# Reshaping a minibinder against integration host factor subunit beta

The target was the beta subunit of integration host factor, a DNA-bending bacterial protein, from Bradyrhizobium. The site spanned several helices and neighbouring strands, a largely hydrophobic surface bordered by charged side chains.

Target sequence: MIRSELVARIACRNSRLYQHDVENIVSTILGEIVAALERGDRVELRGFGIFSTKQRQARMNKNPRTGKLTRVDGKRFPHFKASKEMHGRLNATQDWKASSLPRRQSKGGVGAV

The starting binder had three helices: SEEESLSEEERYKIEAEKVLDEAVETGELKDFLKAGVDWLREEGREEPAELVQGQVELIEKEEAAAASS

All structures and effects here were computed, with each verdict coming from a model's score rather than an experiment. Every variant was built on the running best and compared with it.

## The face of helix 1

The first variant combined Leu20→Trp + Ala23→Met + Leu29→Thr. Binder Leu20 lay against target Leu6, Val26 and Leu30, Ala23 grazed target Phe48, and Leu29 met target Ile10. Predicted binding was essentially unchanged, so the starting design remained the running best. Trp20 added target Ile10 and Met23 reached target Phe48 and Met86, while Thr29 made no lasting contact. Gains and losses in packing may have cancelled.

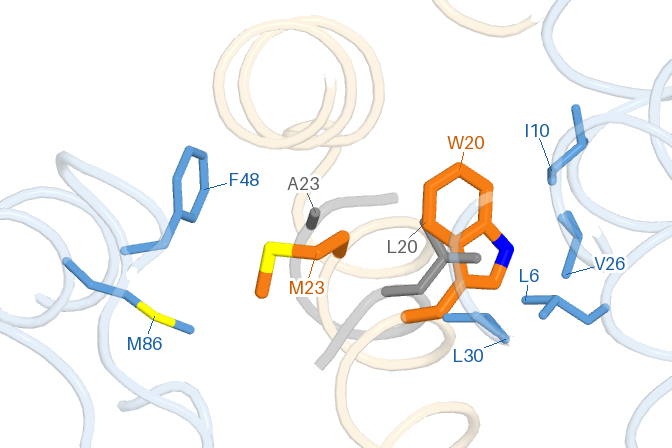
Leu20→Trp and Ala23→Met by target Leu6, Ile10, Val26, Leu30, Phe48 and Met86, with old side chains gray, new ones orange and target residues blue. The close-ups each come from a single predicted structure, whose polar contacts are dashed; some don't hold up in repeat predictions, and the text doesn't count them.

Next came Glu4→Asp + Glu8→Pro + Glu15→Met + Val24→Ile. On the target, Glu4 had bonded to Arg56 and Lys75, Glu8 to Arg76, Glu15 had covered Phe51, Pro78 and Phe80, and Val24 had met Ile10 and Arg13. The modelled interaction held level. Asp4 formed a salt bridge with target Lys75, Pro8 let go, Met15 traded target Phe51 for His79, and Ile24 kept only target Ile10.

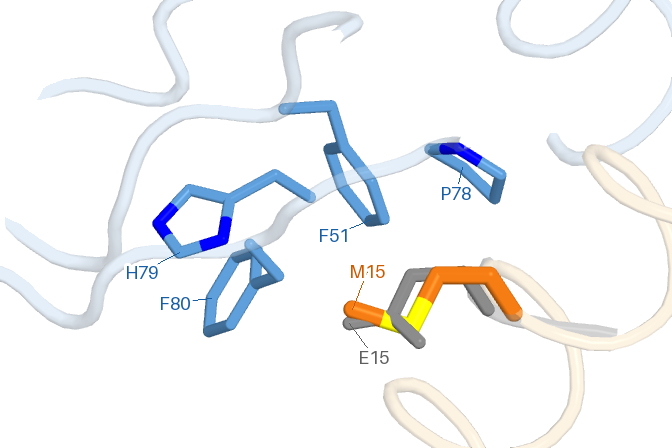
Glu15→Met beside target Phe51, Pro78, His79 and Phe80.

## Helix 3 and the target's strands

Glu62→Leu replaced a helix 3 residue that hydrogen-bonded to target Ser15 and leaned on Arg16. The score rated the two designs alike. Leu62 rested on target Arg16 and Leu17, so nonpolar contact perhaps compensated for the missing hydrogen bonds.

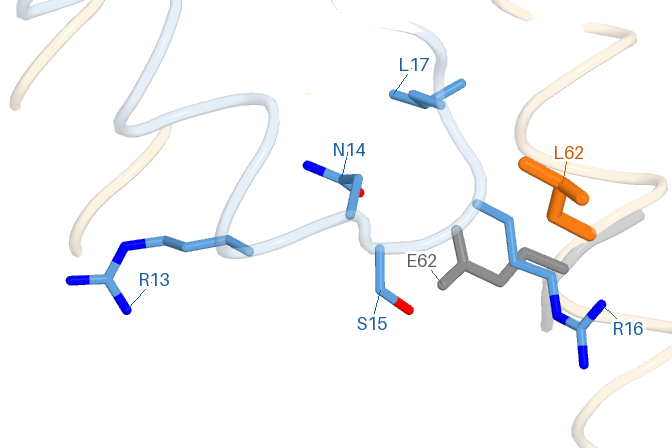
Glu62→Leu near target Ser15, Arg16 and Leu17.

Glu15→Gln removed the charge from the side chain covering target Phe51, Pro78 and Phe80. There was no predicted gain or loss. Gln15, nearly identical in shape, touched the same residues, suggesting that the charge mattered little here.

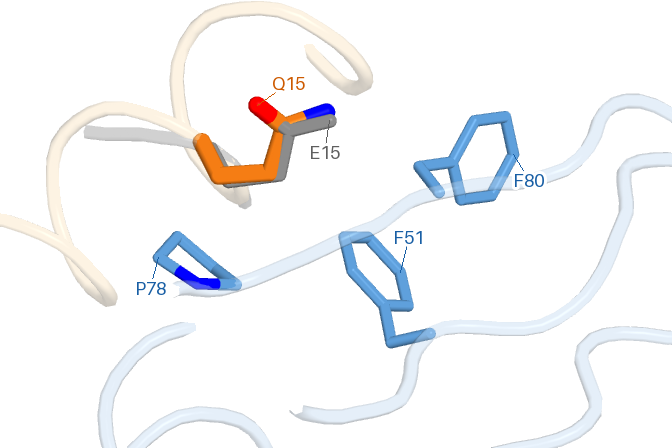
Glu15→Gln against target Phe51, Pro78 and Phe80.

Arg11→Gln + Asp21→Asn + Leu40→Phe followed. Binder Arg11 had bonded to the backbone of target Arg76 and lain on Phe77 and Pro78, close to the like charge of Lys75. Asp21 had met target Leu6 and Arg9, and Leu40 target Glu32. This was a comparable predicted binder. Gln11 shed both the like-charge pairing and the hydrogen bond, Asn21 lost the Arg9 salt bridge, and Phe40 added target Thr28 and Ile29, plausibly an even trade.

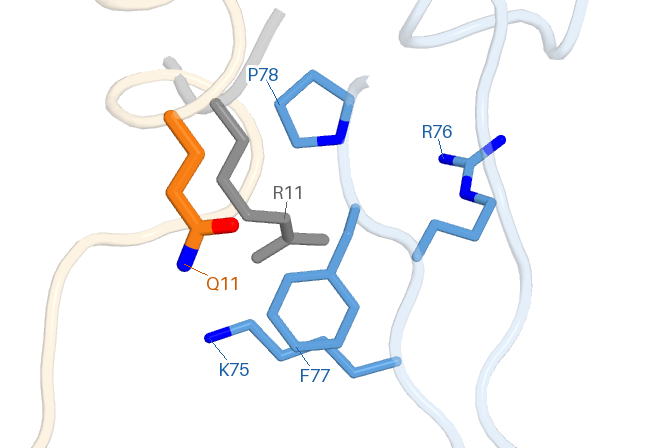
Arg11→Gln beside target Lys75, Arg76, Phe77 and Pro78.

Leu58→Ala shortened a side chain resting on target Leu17. The modelled interaction was about as strong as before. Ala58 had no stable partner, which implied that the Leu17 contact contributed little.

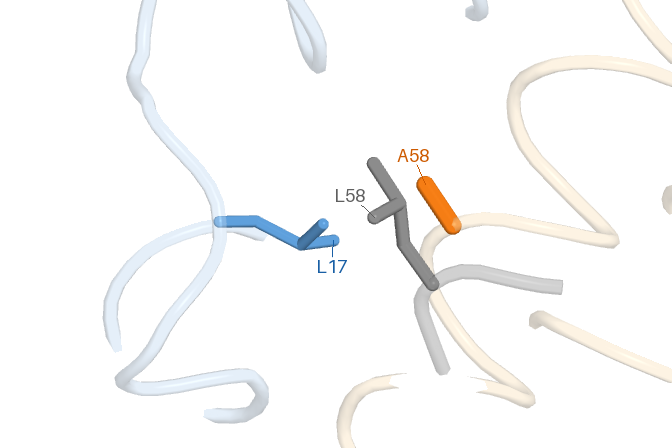
Leu58→Ala near target Leu17.

In Arg11→Gln + Thr26→Gln + Gln55→Tyr, the changes fell on the arginine beside target residues 75–78, a threonine skimming target Leu90, and a glutamine on target Ile25. Predicted binding stayed level. Gln11 kept target Phe77 and Pro78, Gln26 settled on Leu90, and Tyr55 hydrogen-bonded to target Asp21 and Asn24. Exposed hydrogen bonds compete with water, which may explain why these brought no net benefit.

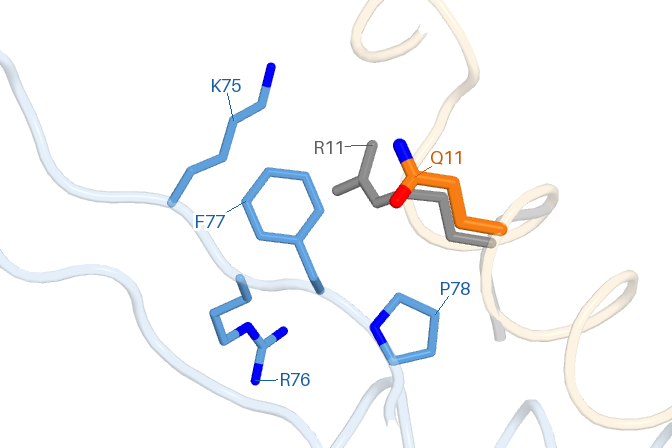
Arg11→Gln with target Lys75, Arg76, Phe77 and Pro78.

## Helices 1 and 2 across the hydrophobic surface

Glu25→His altered the binder's salt-bridge partner for target Arg9. The variant was neither superior nor inferior by the score. His25 touched target Trp96 instead, so the bridge seemed replaceable.

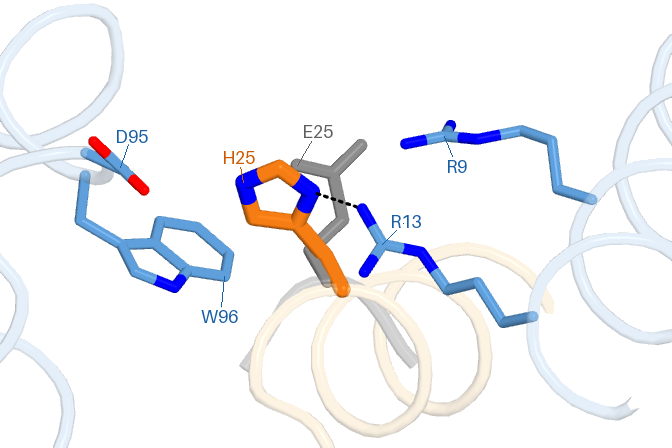
Glu25→His among target Arg9, Arg13, Asp95 and Trp96.

The next variant was Tyr12→Val + Lys13→Glu + Ala35→Trp. Binder Tyr12 had nestled among target Val34, Leu37, Glu38, Thr53 and Pro78, Lys13 had been near the like-charged target Arg3, and Ala35 had faced target Leu45. The predicted loss was large, and the starting design was retained. The model could not place the variant reliably, leaving no contacts to read. Valine may have underfilled the tyrosine's pocket, or tryptophan may have crowded Leu45, but no change was tested alone.

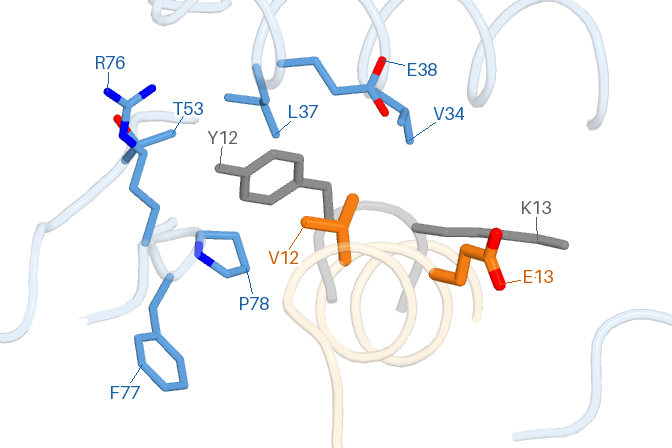
Tyr12→Val and Lys13→Glu, laid onto the earlier design's pose, by target Val34, Leu37, Glu38, Thr53 and Pro78.

Glu15→Met + Asp21→Glu + Glu22→Ser + Ile59→Leu revisited the residues on target Phe51, Pro78 and Phe80 and on target Leu6 and Arg9. Binder Glu22 had only brushed target Met86, Leu90 and Gln94, and Ile59 target Asn14 and Leu17. The result was a predicted tie. Met15 swapped target Phe80 for Trp96, Glu21 moved to target Ile2, and the other two stayed marginal.

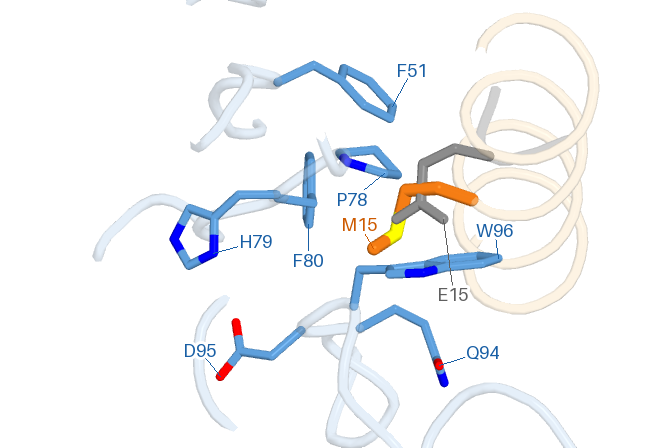
Glu15→Met with target Phe51, Pro78, Phe80 and Trp96.

Glu15→Gln returned within Glu15→Gln + Asp31→Trp + Ala35→Gly + Ile59→Val. Besides the Glu15 patch, this involved binder Asp31 on target Phe48, Ala35 on target Leu45, and the lightly engaged Ile59. The modelled interaction got stronger, and this variant became the running best.

Gln15 touched target Pro78 and Ser100 and bonded to the backbone of Ala98, Ser99 and Leu101. Trp31 lay on target Arg89, Gly35 barely reached the target, and Val59 met target Leu17. Binder Val19 also gained target Phe48. An aromatic ring suits arginine's flat, charged group and may have helped. Gln15 alone had been neutral, so the gain probably needed at least one of the other changes.

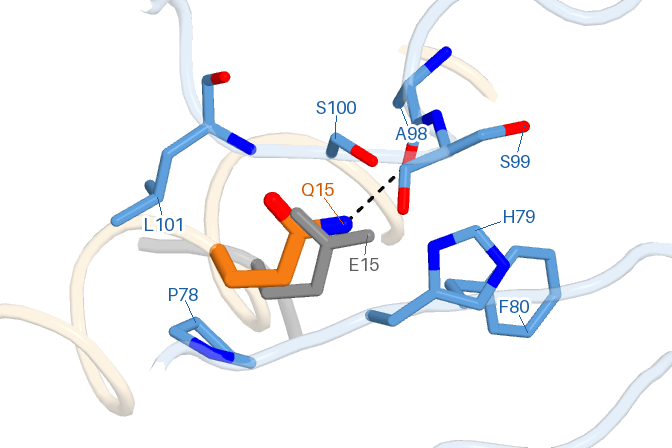
Glu15→Gln beside target Pro78, Ala98, Ser99, Ser100 and Leu101.

On that background came Lys13→Arg + Leu20→Phe + Gln55→Leu. Binder Lys13 was still near target Arg3, Leu20 touched target Leu6, Ile10, Val26 and Leu30, and Gln55 touched target Ile25. The changes were predicted to improve binding, and all were carried forward. Arg13 lay on target Val34, Phe20 on target Arg3, Val26 and Leu30, and Leu55 on Ile25. Relieved repulsion or better nonpolar packing could account for this, though the credit could not be divided.

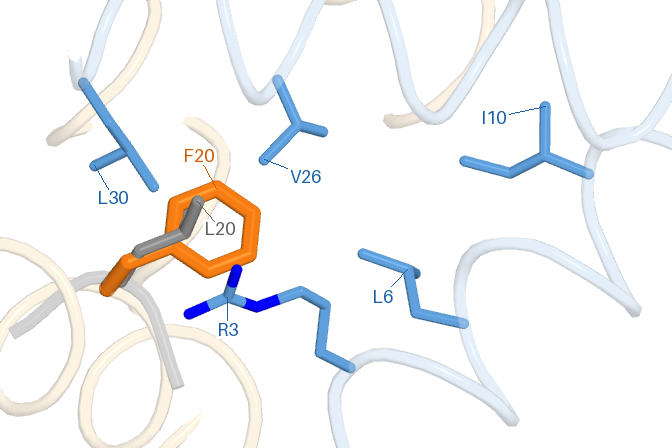
Leu20→Phe among target Arg3, Leu6, Ile10, Val26 and Leu30.

## The N-terminus and the far end of helix 1

Glu3→Trp changed a binder loop residue that formed a salt bridge with target Arg56 and touched Phe77 and Arg103. Predicted binding hardly moved, and the change was dropped. Trp3 merely grazed target Pro102, suggesting that the old contacts carried little weight.

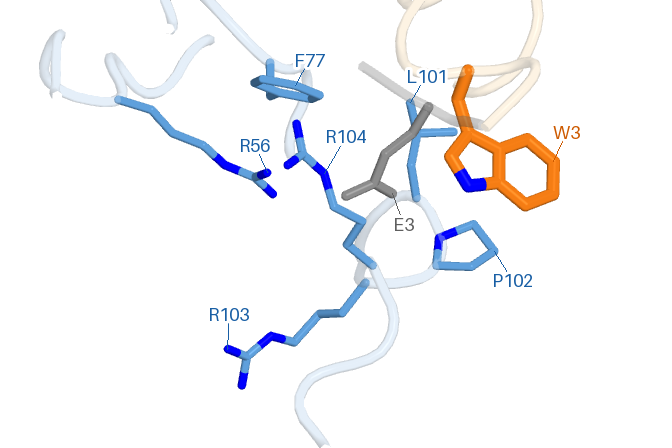
Glu3→Trp near target Arg56, Phe77, Pro102 and Arg103.

Glu22→Gln involved a residue that now lay along target Trp96, Lys97 and Ala98, bonding to the backbone of the latter two. The variant matched the running best by the score and was not kept. Gln22 preserved those contacts and added a bond to the backbone of target Asp95, so either side chain seemed adequate.

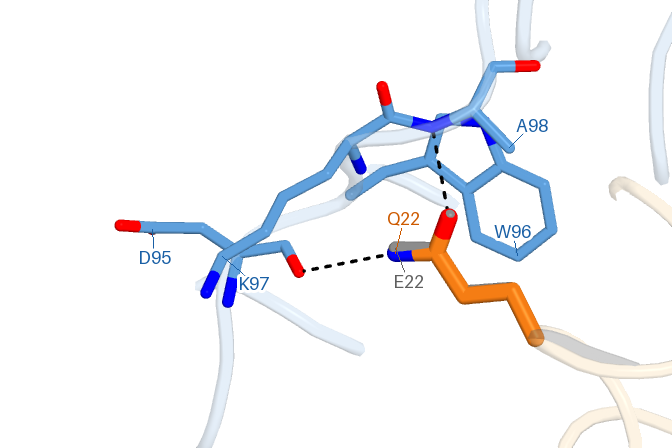
Glu22→Gln along target Asp95, Trp96, Lys97 and Ala98.

Ala23→Met was then tried alone, at a position touching target Phe48. It gave a better predicted binder, which became the running best. Met23 spanned target Phe48 and Leu90, while binder Thr26 gained target Leu90 and Trp31 gained target Met86. The long, flexible side chain probably filled hydrophobic space beyond alanine's reach. In the first variant, its companions may have masked the benefit, or the surroundings may not yet have suited it.

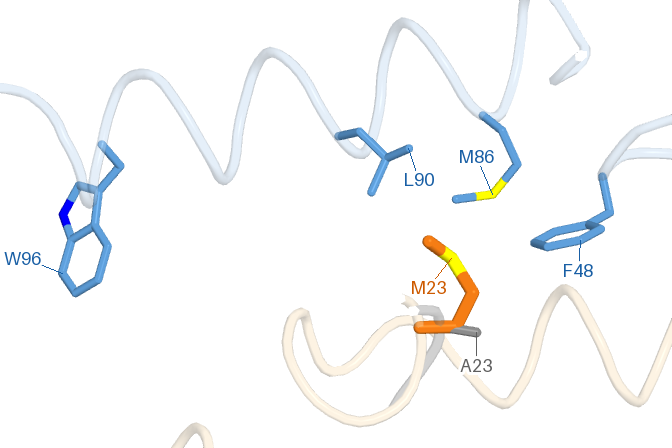
Ala23→Met by target Phe48, Met86, Leu90 and Trp96.

## The flanks of the interface

Before Leu33→Phe + Leu58→Phe + Glu62→Thr, binder Leu33 skimmed target Ile29 and Leu58 met target Ile10. Glu62 lay on target Leu6, Arg9 and Arg13, forming a salt bridge with the last. The modelled interaction got much weaker, and the changes were discarded. Phe33 touched target Val26, but Phe58 and Thr62 made no lasting contact, and binder Phe20 lost target Leu30.

The bulkier rings or the missing salt bridge may have unseated helix 3. Positions 58 and 62 had each tolerated a change earlier, but with different replacements and different target neighbours.

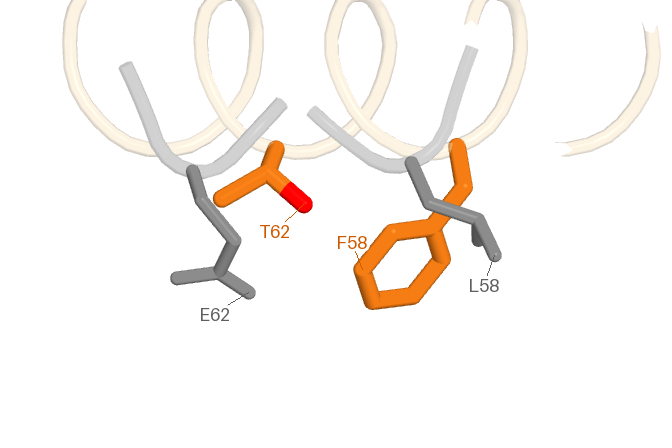
Glu62→Thr and Leu58→Phe, with the old binder laid onto the new pose and no target residue close enough to be drawn.

Glu4→Arg + Arg11→Asn + Gln15→Phe altered the binder's contacts along the target's strands. Glu4 had a backbone hydrogen bond with target Lys75, Arg11 engaged target Arg76, Phe77 and Pro78, and Gln15 touched target Phe51 and Pro78. This was predicted to impair binding severely, so the running best stood.

Arg4 disengaged and Asn11 barely reached Pro78. Phe15 added target His79 and Phe80, yet binder Met23 lost target Leu90 and Trp31 lost target Met86. Arginine may have been repelled by this basic region, asparagine may have been too short where glutamine had sufficed, or the ring may have shifted helix 1.

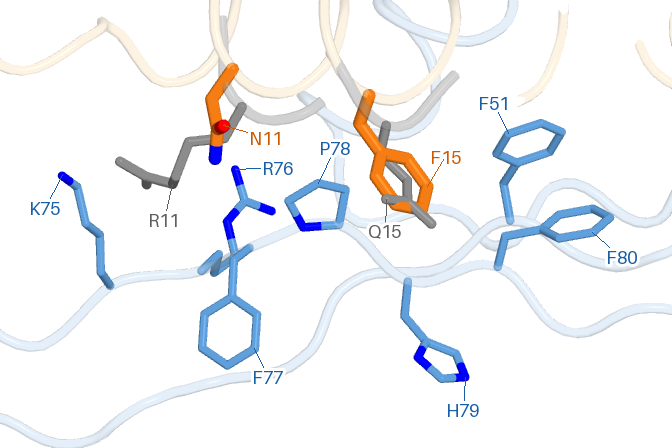
Gln15→Phe and Arg11→Asn by target Phe51, Lys75, Arg76, Phe77, Pro78, His79 and Phe80.

## The whole interface

The best design overall was the variant that added Ala23→Met alone, and it also carried Arg13, Gln15, Phe20, Trp31, Gly35, Leu55 and Val59. It was a far better predicted binder than the start, with a confidently modelled interface.

Final sequence: SEEESLSEEERYRIQAEKVFDEMVETGELKWFLKGGVDWLREEGREEPAELVQGLVELVEKEEAAAASS

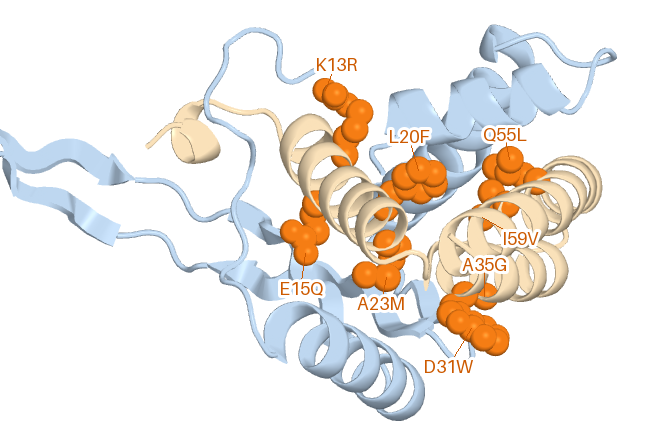
The final complex, with the target pale blue, the binder pale orange and side chains differing from the start as orange spheres.

The predictions favored broad nonpolar coverage of this target. The clearest single lesson was methionine at binder position 23, linking target Phe48 and Leu90. Phe20 on target Val26 and Leu30, Trp31 on target Met86 and Arg89, and Leu55 on target Ile25 fitted the same pattern, though each arrived in a group.

Binder Tyr12 filled the pocket between target Val34 and Pro78, and Val19, Phe32 and Trp39 covered the surface from target Ile33 and Leu45 to Phe51 and Phe80, although these three were never varied. Around the rim, binder Glu8, Asp21, Glu42, Glu43 and Glu62 paired with target arginines, and Arg45 with target Glu32. Binder position 11 accepted arginine or glutamine, and position 15 glutamate, glutamine or methionine.

The predictions argued against three combinations in the binder: a small residue at 12 with glutamate at 13 and bulk at 35; rings at 33 and 58 with threonine at 62; and arginine at 4 with a short side chain at 11 and a ring at 15. They favored filling the hydrophobic surface while preserving the contacts on both flanks.